Designing a nanobody against the beta-barrel assembly-enhancing protease

The target, the bacterial beta-barrel assembly-enhancing protease (possibly one domain of it): MSESTRRQKLEQMLAQEPDDPFLQYALAIECAAQGDTPTALDWFEKLTREHPDYIPAYYQYGKLLLQLGHQREAEQVLQRGIREAHRAGELHAAEEMEALLTGLA

The starting nanobody, numbered sequentially like the target: QVQLVESGGGLVQAGGSLRLSCAASGFTLSTALTYWYRQAPGKEREWVAAISSSRGYTRYADSVKGRFTISRDNAKNTVYLQMNSLKPEDTAVYYCNVLALGSGGRLYEYWGQGTQVTVSA

The two are predicted to dock like this:
Amino acid sequence: MSESTRRQKLEQMLAQEPDDPFLQYALAIECAAQGDTPTALDWFEKLTREHPDYIPAYYQYGKLLLQLGHQREAEQVLQRGIREAHRAGELHAAEEMEALLTGLA
Amino acid sequence: QVQLVESGGGLVQAGGSLRLSCAASGFTLSTALTYWYRQAPGKEREWVAAISSSRGYTRYADSVKGRFTISRDNAKNTVYLQMNSLKPEDTAVYYCNVLALGSGGRLYEYWGQGTQVTVSA
Repeated sequence: MSESTRRQKLEQMLAQEPDDPFLQYALAIECAAQGDTPTALDWFEKLTREHPDYIPAYYQYGKLLLQLGHQREAEQVLQRGIREAHRAGELHAAEEMEALLTGLA
Repeated sequence: QVQLVESGGGLVQAGGSLRLSCAASGFTLSTALTYWYRQAPGKEREWVAAISSSRGYTRYADSVKGRFTISRDNAKNTVYLQMNSLKPEDTAVYYCNVLALGSGGRLYEYWGQGTQVTVSA
């Protein structure tokens, strides 16, 4: 039986499809869950830069930044995510990010 | 609750075709990463095909390239595996596997129960 960790599987898939935003997102989430925060932040930054219309990234990126105490950066990421979500008609996503920002006040 | 329902398996002669379906409820497949795996008797489970969430990029194992096609119908929330030019070595239980986003952005992994494909010589 061939067994690979979820991270290894995602890395193999991403090597074949390096520009796929879901794979970049899934790898960032997995890295954060493993405590590899530097790698997670790098993937979230790349993902939002290269795929600004990939709405799910902004919530998780902002949330991770809040967990690290990087409040100003988190506000910037979440505000950008809200703008992108509204432009895409993703009203539920915008509401979730607005709730995170409200909690900062 | 998330549910994956596979269908379309059966007995077919070599050279024939089958189309497998994996219908999802409880989440949207267009925002998920979907795989097909297969497991033949006495063998390890092996990856067959994948379709990515956003752009629908597809990938195939070398053993099925040119014969199998993975596709997604977002209106029906269903992923298909079209299997053409089937060979006896394609005989296996085929599993649908999904990596999906849940509430709060958490990744979840789901497996279907499998559907049997038997290819006779």

All structures and binding effects here are predicted, and none come from measurements.

Problem: Does Y57→R + L107→E sacrifice predicted binding strength?

Solution: No, it is roughly preserved. Neither the starting design nor this variant, with new charges in CDR2 and CDR3, can be placed reliably on the target, so there are no contacts to compare. The starting design remains the parent, the design on which the next trial builds.

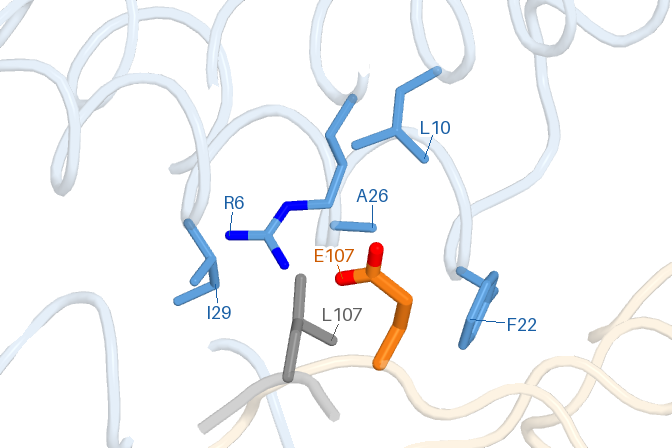
L107→E near target R6, L10 and F22, with the old side chain gray, the new one orange and target residues blue. Here and below, any dashes link polar atoms that lie close in one sampled model; only those that persist from model to model count as bonds in the text.

Problem: What happens to predicted affinity when S54→G + L99→R is introduced?

Solution: It falls. CDR2 loses a hydroxyl and CDR3 trades a hydrophobic side chain for a positive one, but with both complexes uncertain, contacts cannot explain the drop. The parent stays.

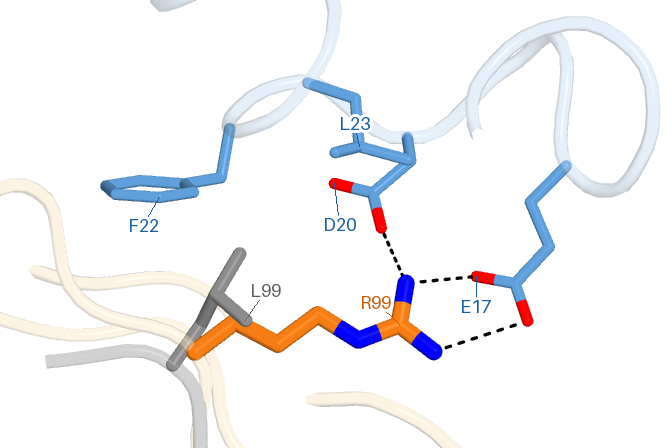
L99→R near target E17, D20, F22 and L23, with the old binder laid onto the new pose.

Problem: Would R59→K + L107→W help or hurt the modelled interaction?

Solution: Help, and a defined complex emerges. In CDR3, W107 lies against target R6, L10, F22 and A26, hydrogen bonds to E30, and uses its backbone to bond with R6. In CDR2, K59 hydrogen bonds to the backbone of target Q16. Tryptophan plausibly suits its site because it offers a broad nonpolar face plus a hydrogen bond donor, though the two mutations share the credit. This variant becomes the parent.

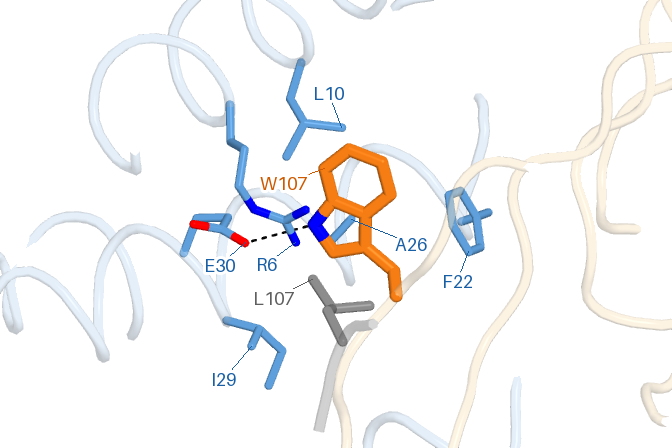
L107→W among target R6, L10, F22, A26 and E30.

Problem: Would you expect R55→Y + K59→L to loosen the binder's hold?

Solution: Yes, the predicted hold loosens greatly, and the placement becomes uncertain. In the parent, these CDR2 residues hydrogen bond to the target's backbone, R55 at E50 and K59 at Q16. Leucine cannot make such a bond with its side chain, and both positive charges vanish, which may matter beside an acidic surface. Both mutations are dropped.

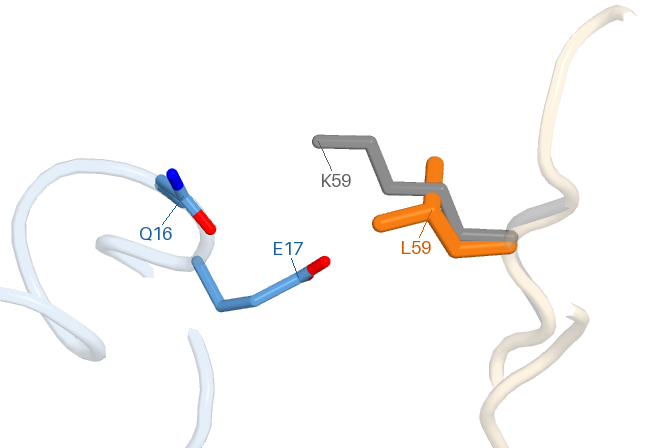
K59→L near target Q16 and E17, overlaid on the parent's pose.

Problem: Rank S52→T + S54→L against the parent: which is predicted to bind more strongly?

Solution: The parent, by a wide margin, so it stays. Its CDR2 uses S52 to hydrogen bond with target D20 and rests S54 against target P21. The variant has no dependable binding position, perhaps because larger side chains crowd this close approach.

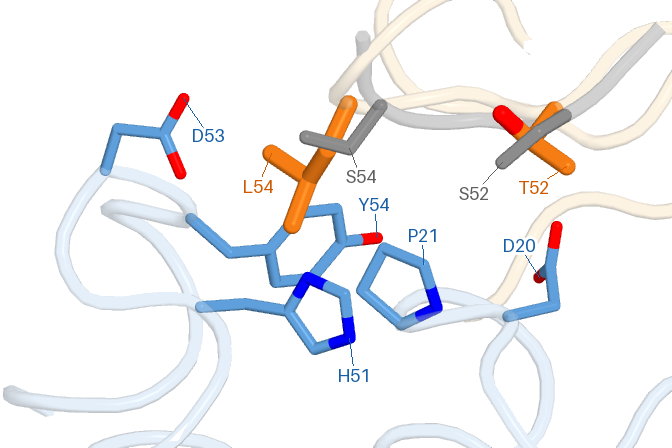
S52→T + S54→L near target D20, P21 and D53, overlaid on the parent's pose.

Problem: Could you tell me whether L33→I + S53→K is likely to hurt the interaction?

Solution: Yes, it is predicted to hurt badly, and the pair is discarded. The parent's L33, in CDR1, nestles against target D20, F22 and L23. Its S53, in CDR2, bonds to target D20 through both backbone and side chain, and also to the backbone of F22. A long lysine is unlikely to reproduce that compact network, and isoleucine branches differently from leucine, but the variant's arrangement is too uncertain to separate these effects.

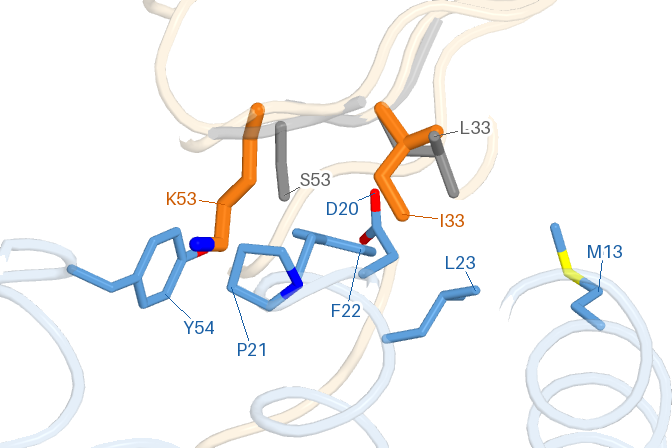
L33→I + S53→K near target D20, F22 and L23, overlaid on the parent's pose.

Problem: Does T31→S + L101→R sacrifice predicted binding strength?

Solution: Yes, a great deal, and the model no longer settles on a complex. The parent's T31, in CDR1, touches target Y54 and forms a backbone hydrogen bond with it, while its L101, in CDR3, covers target F22, Y25 and P56. Losing a methyl group and putting a charge on that hydrophobic patch could both be costly. Neither change is kept.

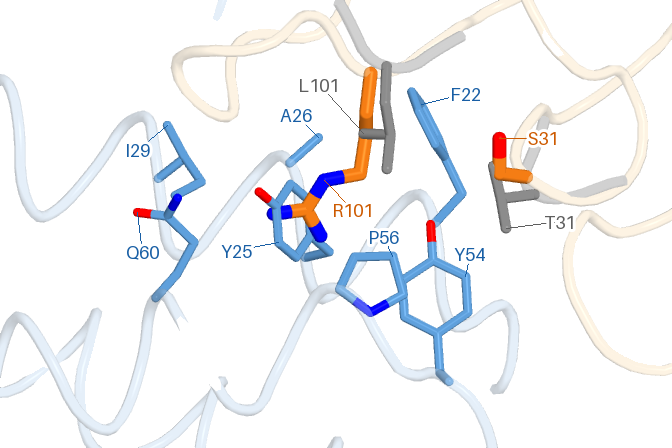
T31→S + L101→R near target F22, Y25, Y54 and P56, overlaid on the parent's pose.

Problem: What happens to predicted affinity with Y35→I + G105→Q?

Solution: It falls, and the parent stays. Its Y35, in CDR1, leans on target M13, while G105, in CDR3, just grazes target Y25, I29 and Q60. Isoleucine may not reach the methionine, and glutamine may lack room, though the variant cannot be positioned well enough to tell.

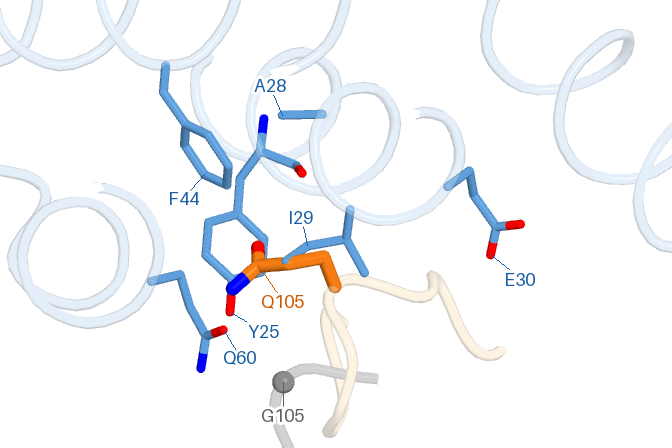
G105→Q near target Y25, I29 and Q60, overlaid on the parent's pose.

Problem: Would R55→N + G105→A help or hurt the modelled interaction?

Solution: Hurt. The binder's A105 now sits against target Q60, but N55 gives up the bond to the backbone of target E50 and finds no lasting partner. The binder also shifts, losing hydrogen bonds from its T31 to target Y54 and from its S53 to target D20 and F22. The small new contact apparently cannot repay those losses, and the parent stays.

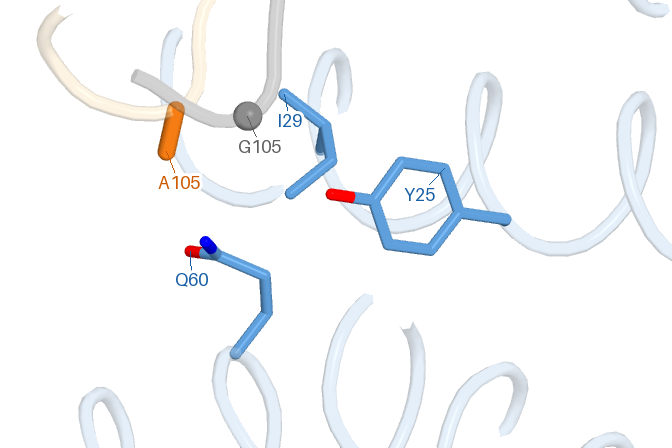
G105→A beside target Y25, I29 and Q60.

Problem: Would you expect Y35→M + W107→E to loosen the binder's hold?

Solution: Yes, sharply, in the prediction, and no clear complex remains. The binder loses the ring that met target M13 and the ring that covered target L10, F22 and A26. Glutamate offers little nonpolar surface and might be repelled by target E30, the tryptophan's hydrogen bond partner. The pair is dropped.

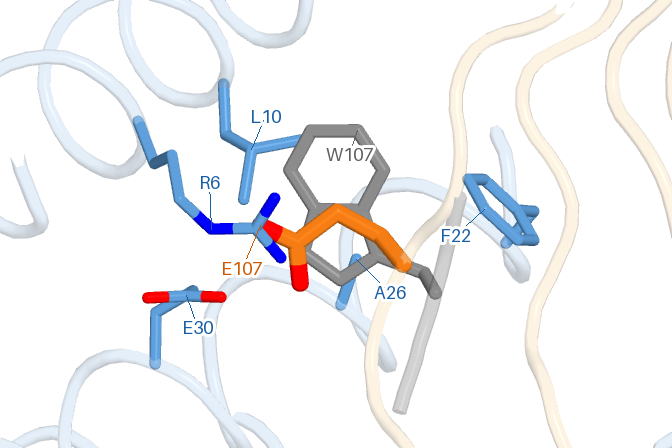
W107→E near target R6, L10, F22 and E30, overlaid on the parent's pose.

Problem: Rank S53→V + R55→K against the parent: which is predicted to bind more strongly?

Solution: The parent, which stays. Valine lacks the hydroxyl that the binder's S53 offers to target D20 and F22. Lysine keeps the charge of R55 but may not reach the backbone of target E50 in the same way. With the variant's placement unresolved, both explanations are tentative.

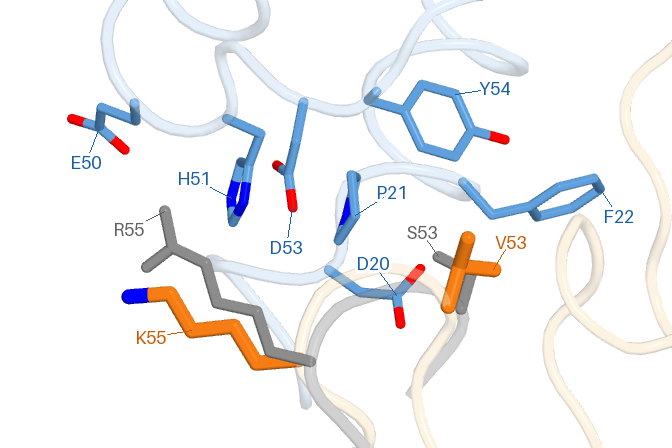
S53→V + R55→K near target D20, F22 and E50, overlaid on the parent's pose.

Problem: Could you tell me whether L99→F + W107→L is likely to hurt the interaction?

Solution: Yes, the prediction worsens and the binding position becomes doubtful. The parent's L99 contacts target M13 and F22, which a phenylalanine could plausibly do too. Leucine at binder position 107, however, is smaller than tryptophan and cannot bond to target E30, making it the likelier cause. Neither is carried forward.

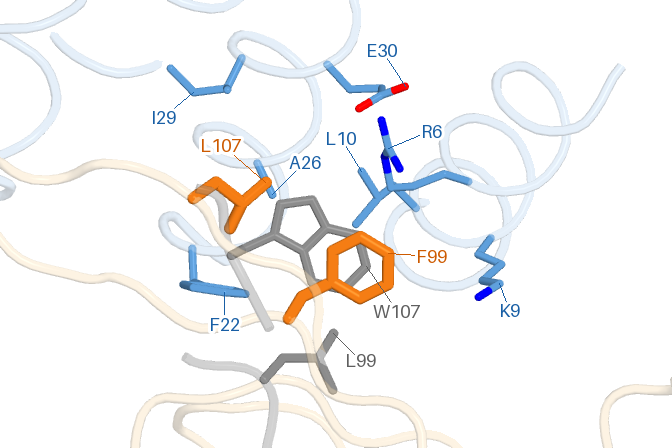
L99→F + W107→L near target K9, L10, F22 and E30.

Problem: Does T31→F + L101→F sacrifice predicted binding strength?

Solution: No, it improves greatly. The binder's F31 keeps the backbone bond and contact with target Y54 and extends across I55, P56 and E90. Its F101 retains target F22 and Y25, exchanging P56 for A26 and I29. Together the rings seem to cover this largely hydrophobic surface more fully.

The gain comes even though the binder's K59 loses its bond to target Q16, its W107 leaves target F22, and its R106 approaches the similarly charged target R6. This variant is the new parent.

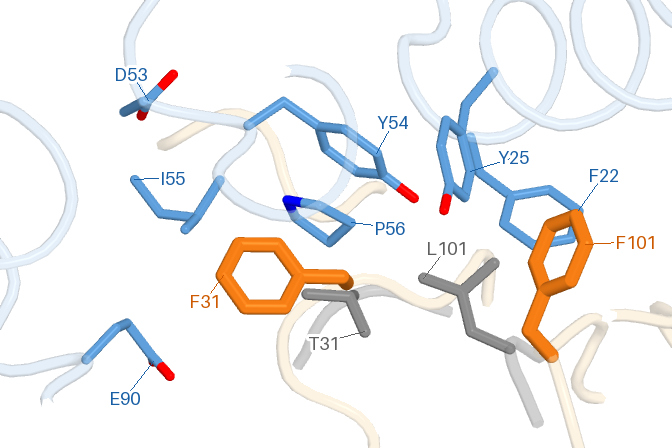
T31→F + L101→F against target F22, Y25, Y54, I55 and P56.

Problem: What happens to predicted affinity with F31→S + W107→L?

Solution: It falls steeply. The binder's S31 merely brushes target F22, giving up the whole patch around target Y54. Its L107 touches only target R6, without the tryptophan's hydrogen bonds or its contacts with K9, L10 and A26. The binder shifts, and its S54 leaves target P21. Shrinking both rings seems to remove two anchors at once, so the parent stays.

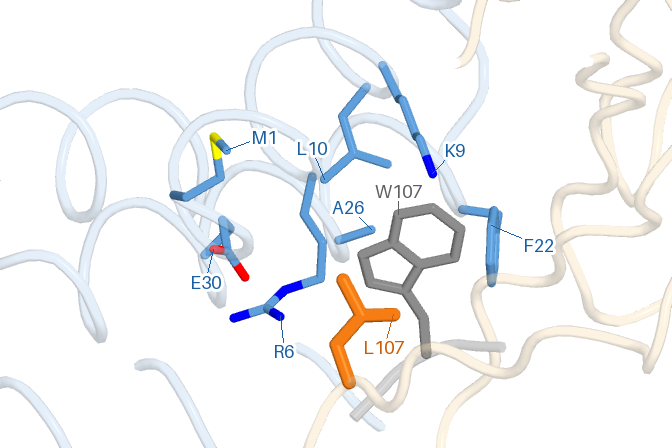
W107→L near target R6, K9, L10, A26 and E30.

Problem: Would Y57→K + L99→R help or hurt the modelled interaction?

Solution: Hurt, severely, leaving no trustworthy complex. The parent's Y57 only skims target E17, whereas its L99 sits on target M13 and F22. A charge on that nonpolar pair is the more likely problem, consistent with the earlier decline involving L99→R, though it was never tried alone. Both mutations are dropped.

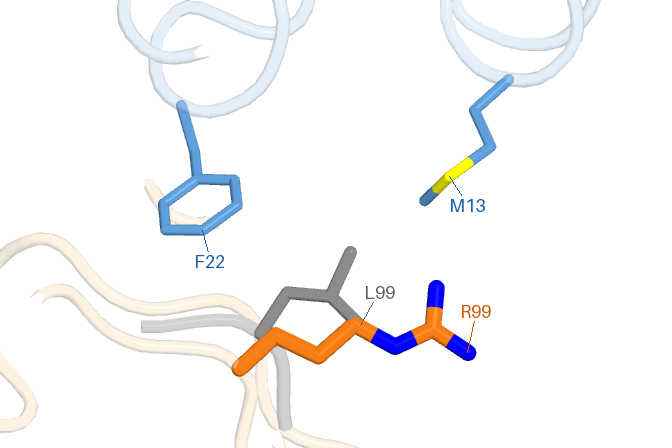
L99→R beside target M13 and F22.

Problem: Would you expect F31→K + L33→I to loosen the binder's hold?

Solution: Yes, the predicted hold is much looser and the placement unclear. Lysine replaces the ring spread over target Y54, I55 and P56, and the nearby target E90 apparently does not compensate for that. Isoleucine may also fit target F22 and L23 less well than leucine. The parent stays.

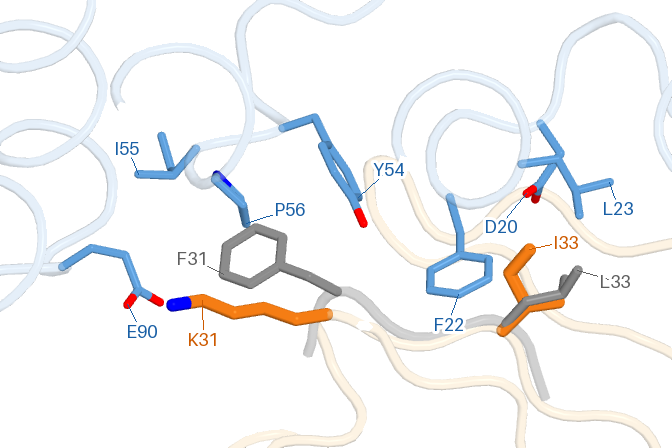
F31→K + L33→I near target F22, L23, Y54 and E90, overlaid on the parent's pose.

Problem: Rank F31→Y + L99→Y against the parent: which is predicted to bind more strongly?

Solution: The variant. The binder's Y31 keeps the phenylalanine's contacts and adds a hydrogen bond to target E90. Its Y99 still meets target M13 and F22, and now also touches and hydrogen bonds to K9. The binder's R106 comes to rest against target R6 as well. Each tyrosine appears to pair a ring on nonpolar surface with a hydroxyl at a charged edge, although their separate contributions are unknown. Both are kept.

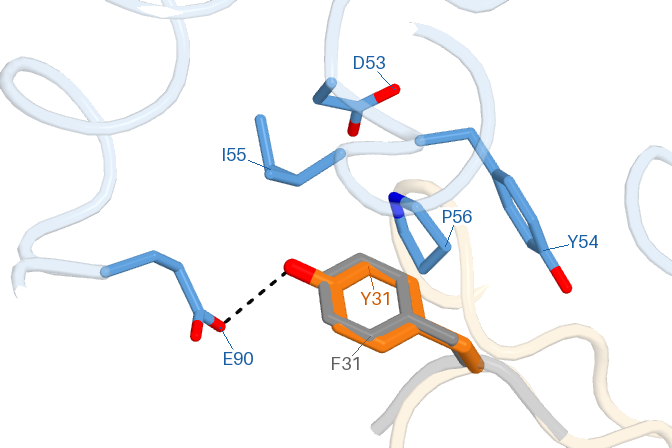
F31→Y beside target Y54, I55, P56 and E90.

This variant is the best overall, predicted to bind far better than the start through a well-defined interface. It carries T31→Y + R59→K + L99→Y + L101→F + L107→W.

The final sequence: QVQLVESGGGLVQAGGSLRLSCAASGFTLSYALTYWYRQAPGKEREWVAAISSSRGYTKYADSVKGRFTISRDNAKNTVYLQMNSLKPEDTAVYYCNVYAFGSGGRWYEYWGQGTQVTVSA

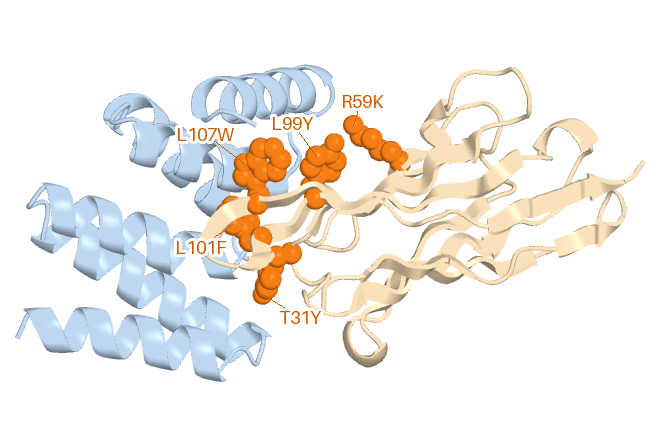
The whole final complex, with the target pale blue, the binder pale orange and side chains that differ from the start as orange spheres.

For this target, the predictions favor aromatic residues at four binder positions: Y31 over target Y54, I55 and P56, Y99 on M13 and F22, F101 across F22, Y25, A26 and I29, and W107 against R6, L10 and A26. Three also supply a side-chain hydrogen bond, Y31 to target E90, Y99 to K9 and W107 to E30. The binder's L33 and Y35 complete the nonpolar contact, on target F22 and L23 and on M13 respectively.

Around this core, the predictions favor small serines at binder positions 52 to 54, with S54 bonding to target D53. They also favor complementary charges: binder R55, R106 and E109 form salt bridges with target D53, E3 and K9 respectively. With the caveat that every mutation was tried in a pair, they argue against charges at binder positions 31, 99, 101 and 107, shrinking the rings, enlarging the CDR2 serines, or replacing L33, Y35, R55 or G105 with the alternatives tried here.